# Designing a nanobody against a Streptomyces carrier domain-containing protein

The target is a carrier domain-containing protein from Streptomyces, or possibly one domain of it.

Target sequence: MTTADLTEEEALSIVAKAAAQVDARLAERTFTLADDIGEIGLDSVATLELIVSIEDQTGLSFDDDVLFGVGTVGDVVELIRGGKPAVREG

Starting nanobody, numbered sequentially along its chain: EVQLVESGGGLVQPGRSLTLSCAASGFTVRDYVMGWYRQAPGKQRELVAAIVLDRTLYADSVKGRFTISRDNAKNSIYLQMNSLRPEDTALYYCARTDGLDPGRNIVWGQGTQVTVSS

The two are predicted to dock like this:
Amino acid sequence: MTTADLTEEEALSIVAKAAAQVDARLAERTFTLADDIGEIGLDSVATLELIVSIEDQTGLSFDDDVLFGVGTVGDVVELIRGGKPAVREG
Amino acid sequence: EVQLVESGGGLVQPGRSLTLSCAASGFTVRDYVMGWYRQAPGKQRELVAAIVLDRTLYADSVKGRFTISRDNAKNSIYLQMNSLRPEDTALYYCARTDGLDPGRNIVWGQGTQVTVSS
Repeated sequence: MTTADLTEEEALSIVAKAAAQVDARLAERTFTLADDIGEIGLDSVATLELIVSIEDQTGLSFDDDVLFGVGTVGDVVELIRGGKPAVREG
Repeated sequence: EVQLVESGGGLVQPGRSLTLSCAASGFTVRDYVMGWYRQAPGKQRELVAAIVLDRTLYADSVKGRFTISRDNAKNSIYLQMNSLRPEDTALYYCARTDGLDPGRNIVWGQGTQVTVSS
């Protein structure tokens, strides 16, 4: 199962779970695709922690160059829906 | 008050090295995306490098030659520039951004000039 089959609603649920793990006060927050990450109360480090939580939930691995493009919840949803599974060779 | 103060620019010959410094005040550099941008005459300002925690991003044109780093104790970031080329000539700016997109919600320093010339 890849994340390419996820709906926007399913990806938003993953974001919500990650946000609640990073900051419990966000557990009751409803997110929209247009929400600016900085405006929901996450600084840069907290946003990276949210991305790490998503990697942990999904098994995806995000390259640094795509991480540095994340500004909105919609950007995170696009990462989830287009993400590549972590690959282990060795 | 949030301030970013760049230093370390100058005139250097091609192939040489420079280290730029950016001292921050009014916030903690560890908590933000910090970056270096540059603007050559007549061109748009472009991202050179960005850092948050242990993650870094480099423009393709500088990858392998430039290294961004952060010293949390000095509340500063640095840009080590090796193997400088004339096309690296630009005004270099330190920047802070919110979130992970270095192009959003930017706070700028005043810039330090780097000139690479024979």

All structures and outcomes described here are computed rather than measured, so treat them as likely but untested predictions.

## 1. R55L

What happens when leucine replaces arginine 55 in the binder's CDR2?

Prediction: The mutation is predicted to diminish binding, so the starting design stays. The arginine lies against target L48, D64 and F68 and forms a salt bridge with D64. Leucine is shorter and cannot pair with that charge, which may be why the candidate has no reliable modelled placement.

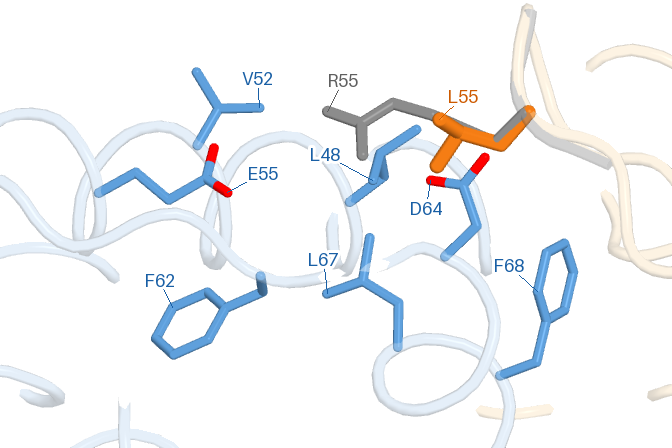
R55L overlaid on the earlier pose, with the old side chain in gray, the new one in orange and target residues, including L48, D64 and F68, in blue. Here and below, any dashes link polar atoms that lie close in one sampled model; some don't hold up in repeat predictions, and the text doesn't count them.

## 2. L53W

How does tryptophan fare in place of leucine 53 in CDR2?

Prediction: The predicted effect is negative, and leucine stays. Binder L53 rests on the hydrophobic target residues V45 and L48. A rigid ring may fit them less well, though the candidate's position is too uncertain to tell.

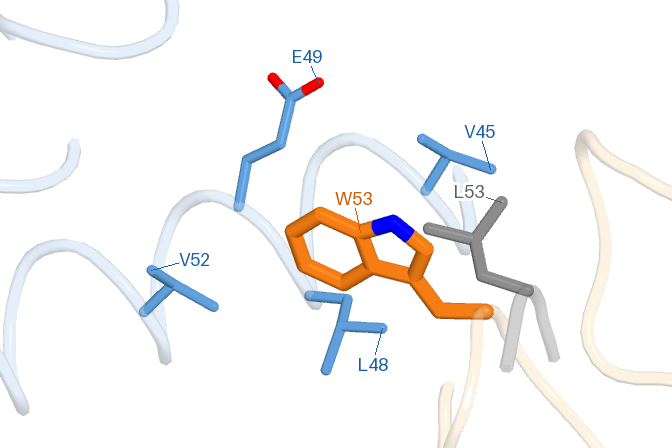
L53W beside target V45, L48 and E49.

## 3. D31N

What if aspartate 31 in CDR1 becomes asparagine?

Prediction: D31N is predicted to boost binding and joins the best design so far. The aspartate holds a negative charge close to target D43. Asparagine, similar in shape but neutral, settles against D43 and keeps the backbone hydrogen bonds to target S44 and V45, so relief of repulsion is the likely benefit. Elsewhere, binder D98 gains contact with target G38, while binder L53 and L57 lose their packing against target L48 and D65, respectively.

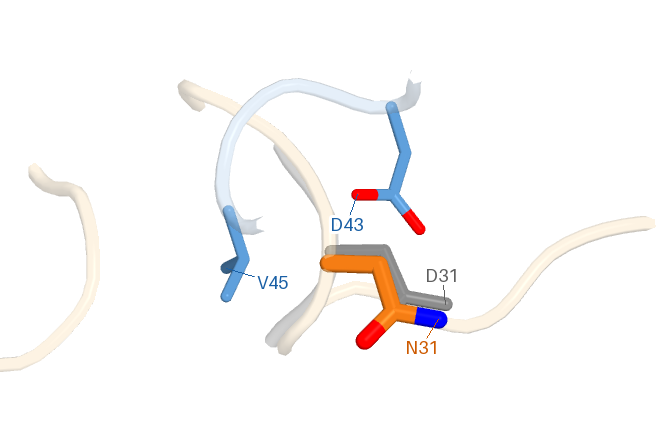
D31N beside target D43 and V45.

## 4. G99Y

What does exchanging glycine 99 for tyrosine do in CDR3?

Prediction: It is predicted to diminish binding sharply and is dropped. The glycine's backbone makes a hydrogen bond to target S44. With tyrosine, no dependable arrangement emerges, suggesting that the loop needs glycine's small size or flexibility.

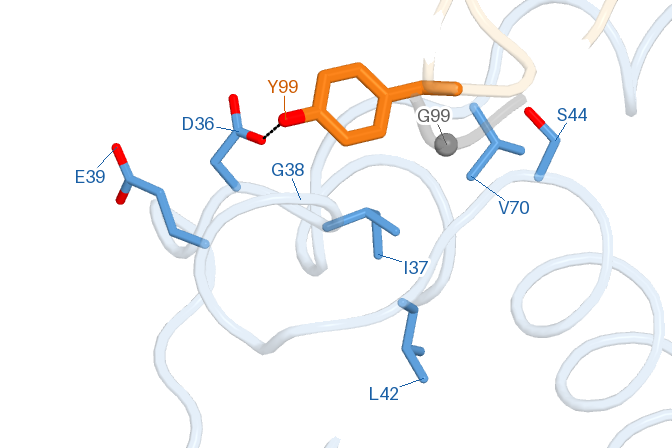
G99Y among target D36, G38, S44 and V70.

## 5. L100P

How does the binder respond to proline at CDR3 position 100?

Prediction: The predicted effect is strongly negative, so leucine remains. It sits against target T47 and L48, whereas the proline candidate cannot be placed with confidence. Proline has less hydrophobic reach and restricts the backbone, and either could matter.

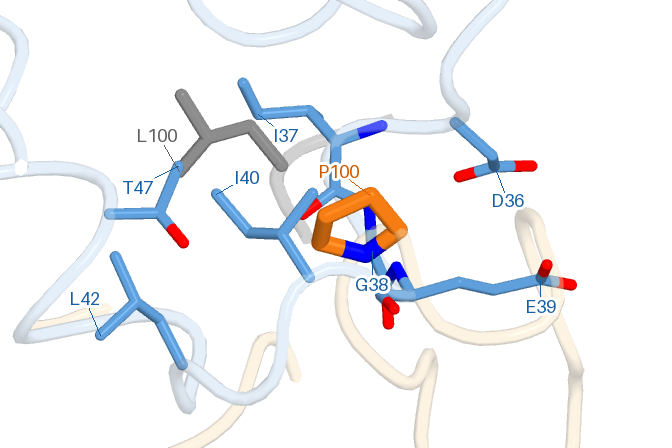
L100P overlaid on the earlier pose, near target G38, L42 and T47.

## 6. Y32E

What follows from replacing tyrosine 32 in CDR1 with glutamate?

Prediction: Y32E is predicted to diminish binding greatly and is set aside. The tyrosine leans on target D43. Glutamate would remove the ring and bring a like charge toward that aspartate, a plausible reason why the modelled complex becomes uncertain.

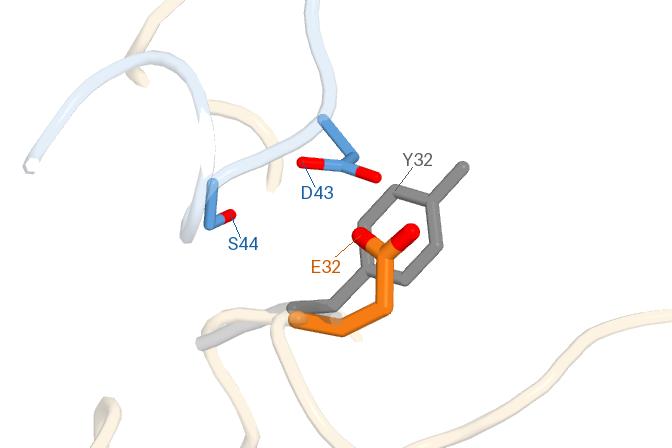
Y32E overlaid on the earlier pose, near target D43 and S44.

## 7. N31G

How does glycine compare with the asparagine now at CDR1 position 31?

Prediction: Its predicted effect is negative, so asparagine stays. Glycine only grazes target D43, S44 and V45, giving up the packing and backbone hydrogen bonds, perhaps because the loop loosens. Binder Y32, D98 and L100 also lose contacts, which gains at binder A50, L53 and L57 apparently do not offset.

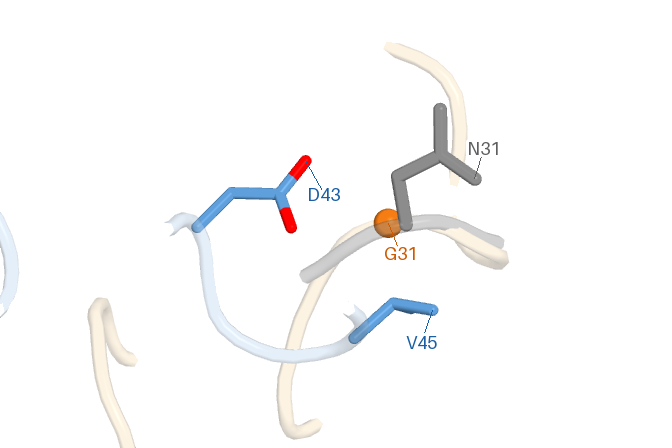
N31G beside target D43 and V45.

## 8. L53F

What happens with phenylalanine at CDR2 position 53?

Prediction: The mutation is predicted to diminish binding sharply and is not kept. Leucine contacts target V45, while phenylalanine loses that contact and merely brushes target L48. Both side chains are hydrophobic, so shape probably makes the difference.

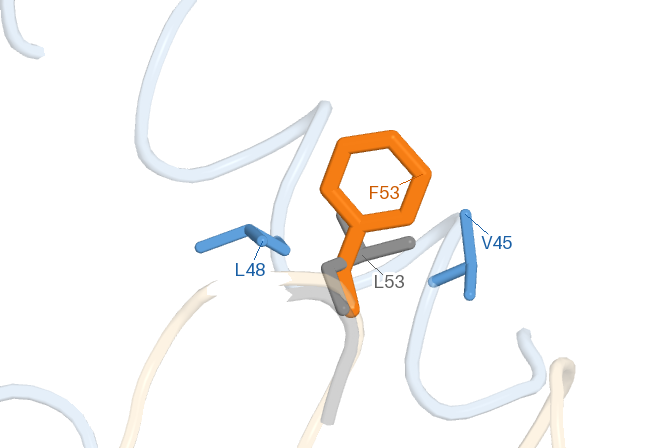
L53F beside target V45 and L48.

## 9. R104Y

What if tyrosine takes the place of arginine 104 in CDR3?

Prediction: A large negative effect is predicted, and arginine stays. It forms a salt bridge with target D36 and rests against target G71. The tyrosine candidate has no well-defined position on the target, plausibly because a neutral ring cannot replace the charge pair.

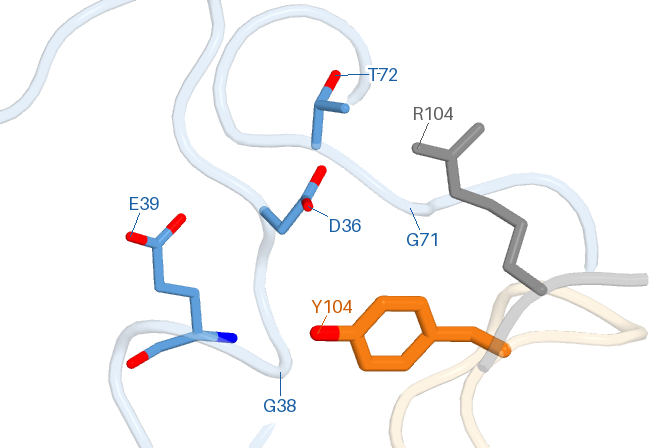
R104Y near target D36, E39 and G71.

## 10. V33A

What comes of trimming valine 33 in CDR1 to alanine?

Prediction: V33A is predicted to diminish binding greatly, so valine remains. Its backbone hydrogen-bonds to target S44 while its side chain meets target F68. Alanine could in principle keep the backbone bond, which points to lost hydrophobic packing, although its own contacts cannot be modelled reliably.

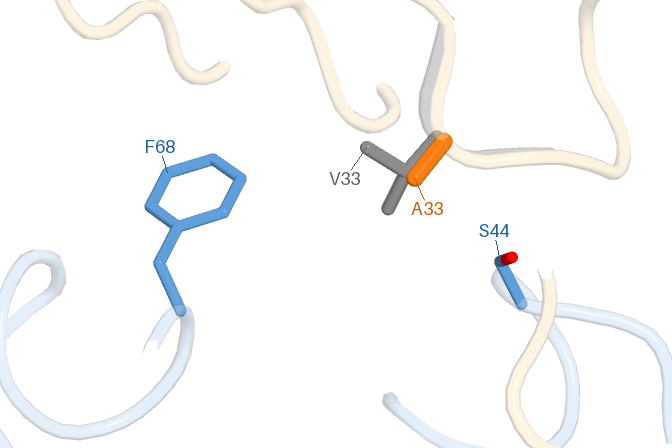
V33A overlaid on the earlier pose, near target S44 and F68.

## 11. A50I

How does enlarging alanine 50 in CDR2 to isoleucine play out?

Prediction: The predicted effect is negative, and alanine is retained. Isoleucine presses against target F68, which alanine scarcely reaches, but binder V33 loses its own contact with that ring. The added bulk seems to displace a useful neighbor.

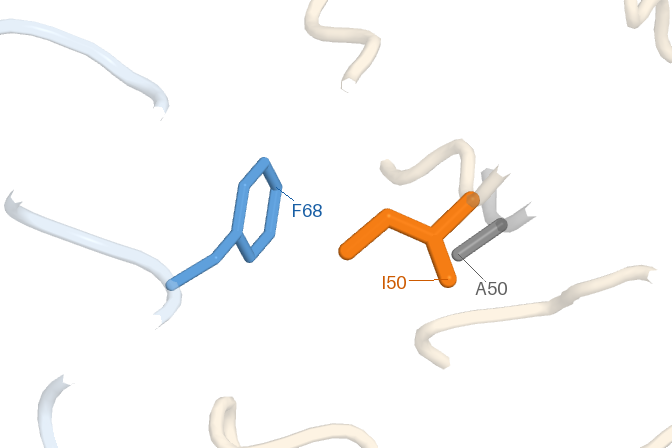
A50I beside target F68.

## 12. V52L

How does lengthening valine 52 in CDR2 to leucine play out?

Prediction: The predicted effect is positive, and V52L joins D31N in the best design so far. Valine contacts only target F68, whereas leucine also reaches target S44 and L48. Binder L100 gains a contact with target I51 as well. The longer side chain probably fills space between the target's helices without giving up F68.

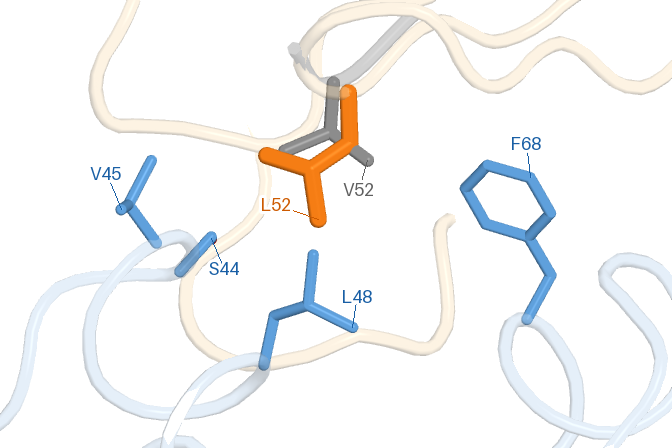
V52L among target S44, V45, L48 and F68.

## 13. G99T

What does threonine do in place of glycine 99 in CDR3?

Prediction: It is predicted to diminish binding sharply, so glycine and its backbone bond to target S44 stay. Although much smaller than tyrosine, threonine also leaves the binder's placement in doubt. This position may have little room for any side chain.

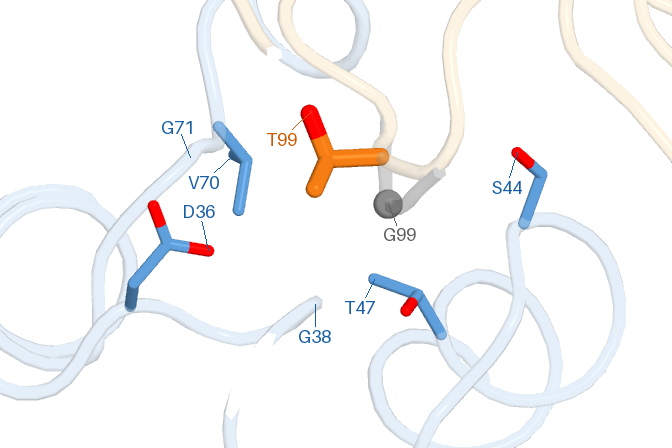
G99T near target G38, S44, T47 and V70.

## 14. R104D

What happens when aspartate reverses the charge at CDR3 position 104?

Prediction: The predicted effect is strongly negative, and the mutation is dropped. Aspartate cannot reproduce arginine's salt bridge and would probably repel target D36. No trustworthy pose results, as with tyrosine, so both candidates point to a need for positive charge.

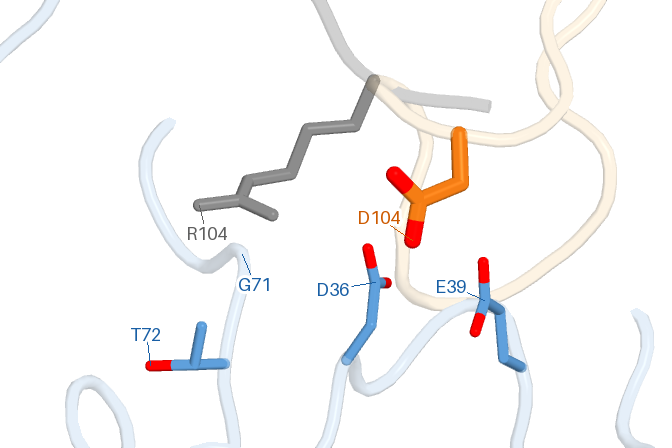
R104D overlaid on the earlier pose, near target D36, E39 and G71.

## 15. L53Y

How does tyrosine fare at CDR2 position 53?

Prediction: L53Y is predicted to diminish binding greatly, so leucine stays. Tyrosine keeps the contact with target V45 and adds target L48, while binder D98 and D101 gain backbone hydrogen bonds to target S44 and V70, respectively. However, binder N31 stops packing against target D43, and binder L100 against target I51. The ring may shift the interface, but these mixed changes do not explain so large a loss.

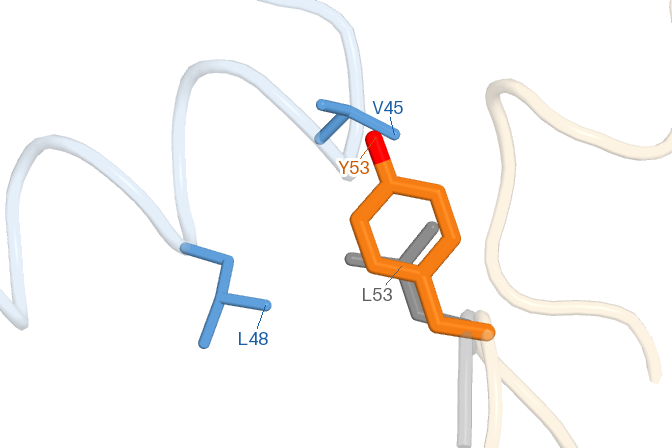
L53Y beside target V45 and L48.

## 16. L100N

What if leucine 100 in CDR3 becomes asparagine?

Prediction: A large negative effect is predicted, and leucine is kept. It now lies against target T47, L48 and I51, a mostly hydrophobic surface that probably suits a polar amide poorly. As with proline, where the candidate would sit is unclear.

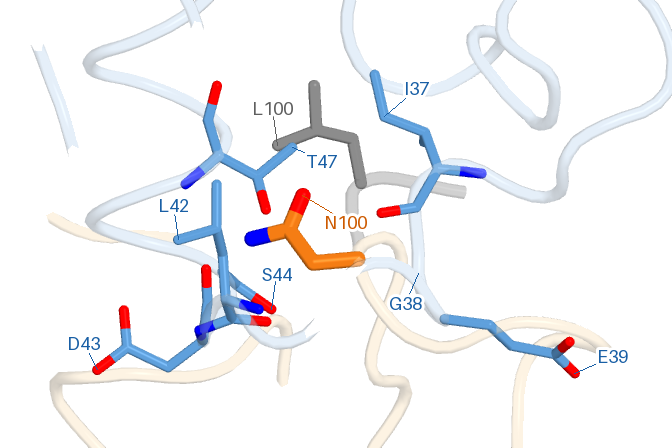
L100N overlaid on the earlier pose, near target L42, S44 and T47.

## 17. D101T

What results from changing aspartate 101 in CDR3 to threonine?

Prediction: The mutation is predicted to diminish binding sharply and is not carried forward. Aspartate only skims target F68 through G71, while threonine hydrogen-bonds to the backbone of target F68, V70 and G71. These contacts do not account for the outcome; aspartate may instead help shape the loop.

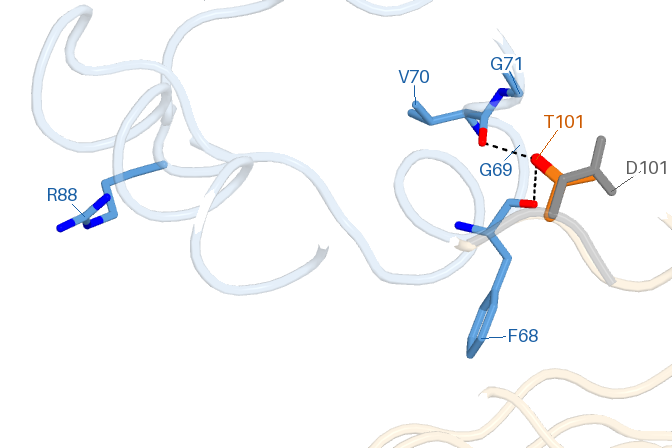
D101T near target F68, G69, V70 and G71.

## What this target wants from a binder

The best design overall carries D31N and V52L. Together they are predicted to boost binding greatly over the start, with moderate confidence in the modelled interface.

Final sequence: EVQLVESGGGLVQPGRSLTLSCAASGFTVRNYVMGWYRQAPGKQRELVAAILLDRTLYADSVKGRFTISRDNAKNSIYLQMNSLRPEDTALYYCARTDGLDPGRNIVWGQGTQVTVSS

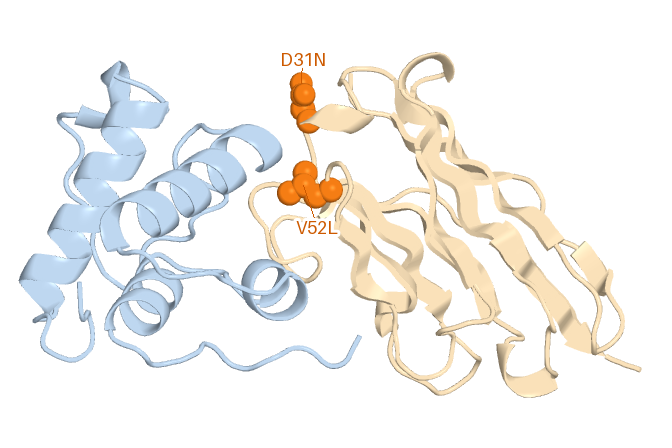
The final complex, with the target in pale blue, the binder in pale orange and the D31N and V52L side chains as orange spheres.

The predictions favor aliphatic side chains of the right size on the target's helices. Binder V33 and L52 meet target F68, supported by binder L57 and P102. Binder L53 covers target V45, and binder L100 lies along target T47, L48 and I51.

Around this patch, they favor arginines at binder positions 55 and 104, paired with target D64 and D36, and neutral binder N31 and Y32 beside target D43. Target S44 gathers hydrogen bonds from the backbones of binder N31, V33, T97 and G99.

On the binder, the predictions argue against negative charge at 31, 32 or 104, aromatic rings at 53, extra bulk at 50 or 99, trimming 31 or 33, and proline or asparagine at 100. They also favor keeping binder D101 despite its light contact, a reminder that additional contacts need not improve predicted binding.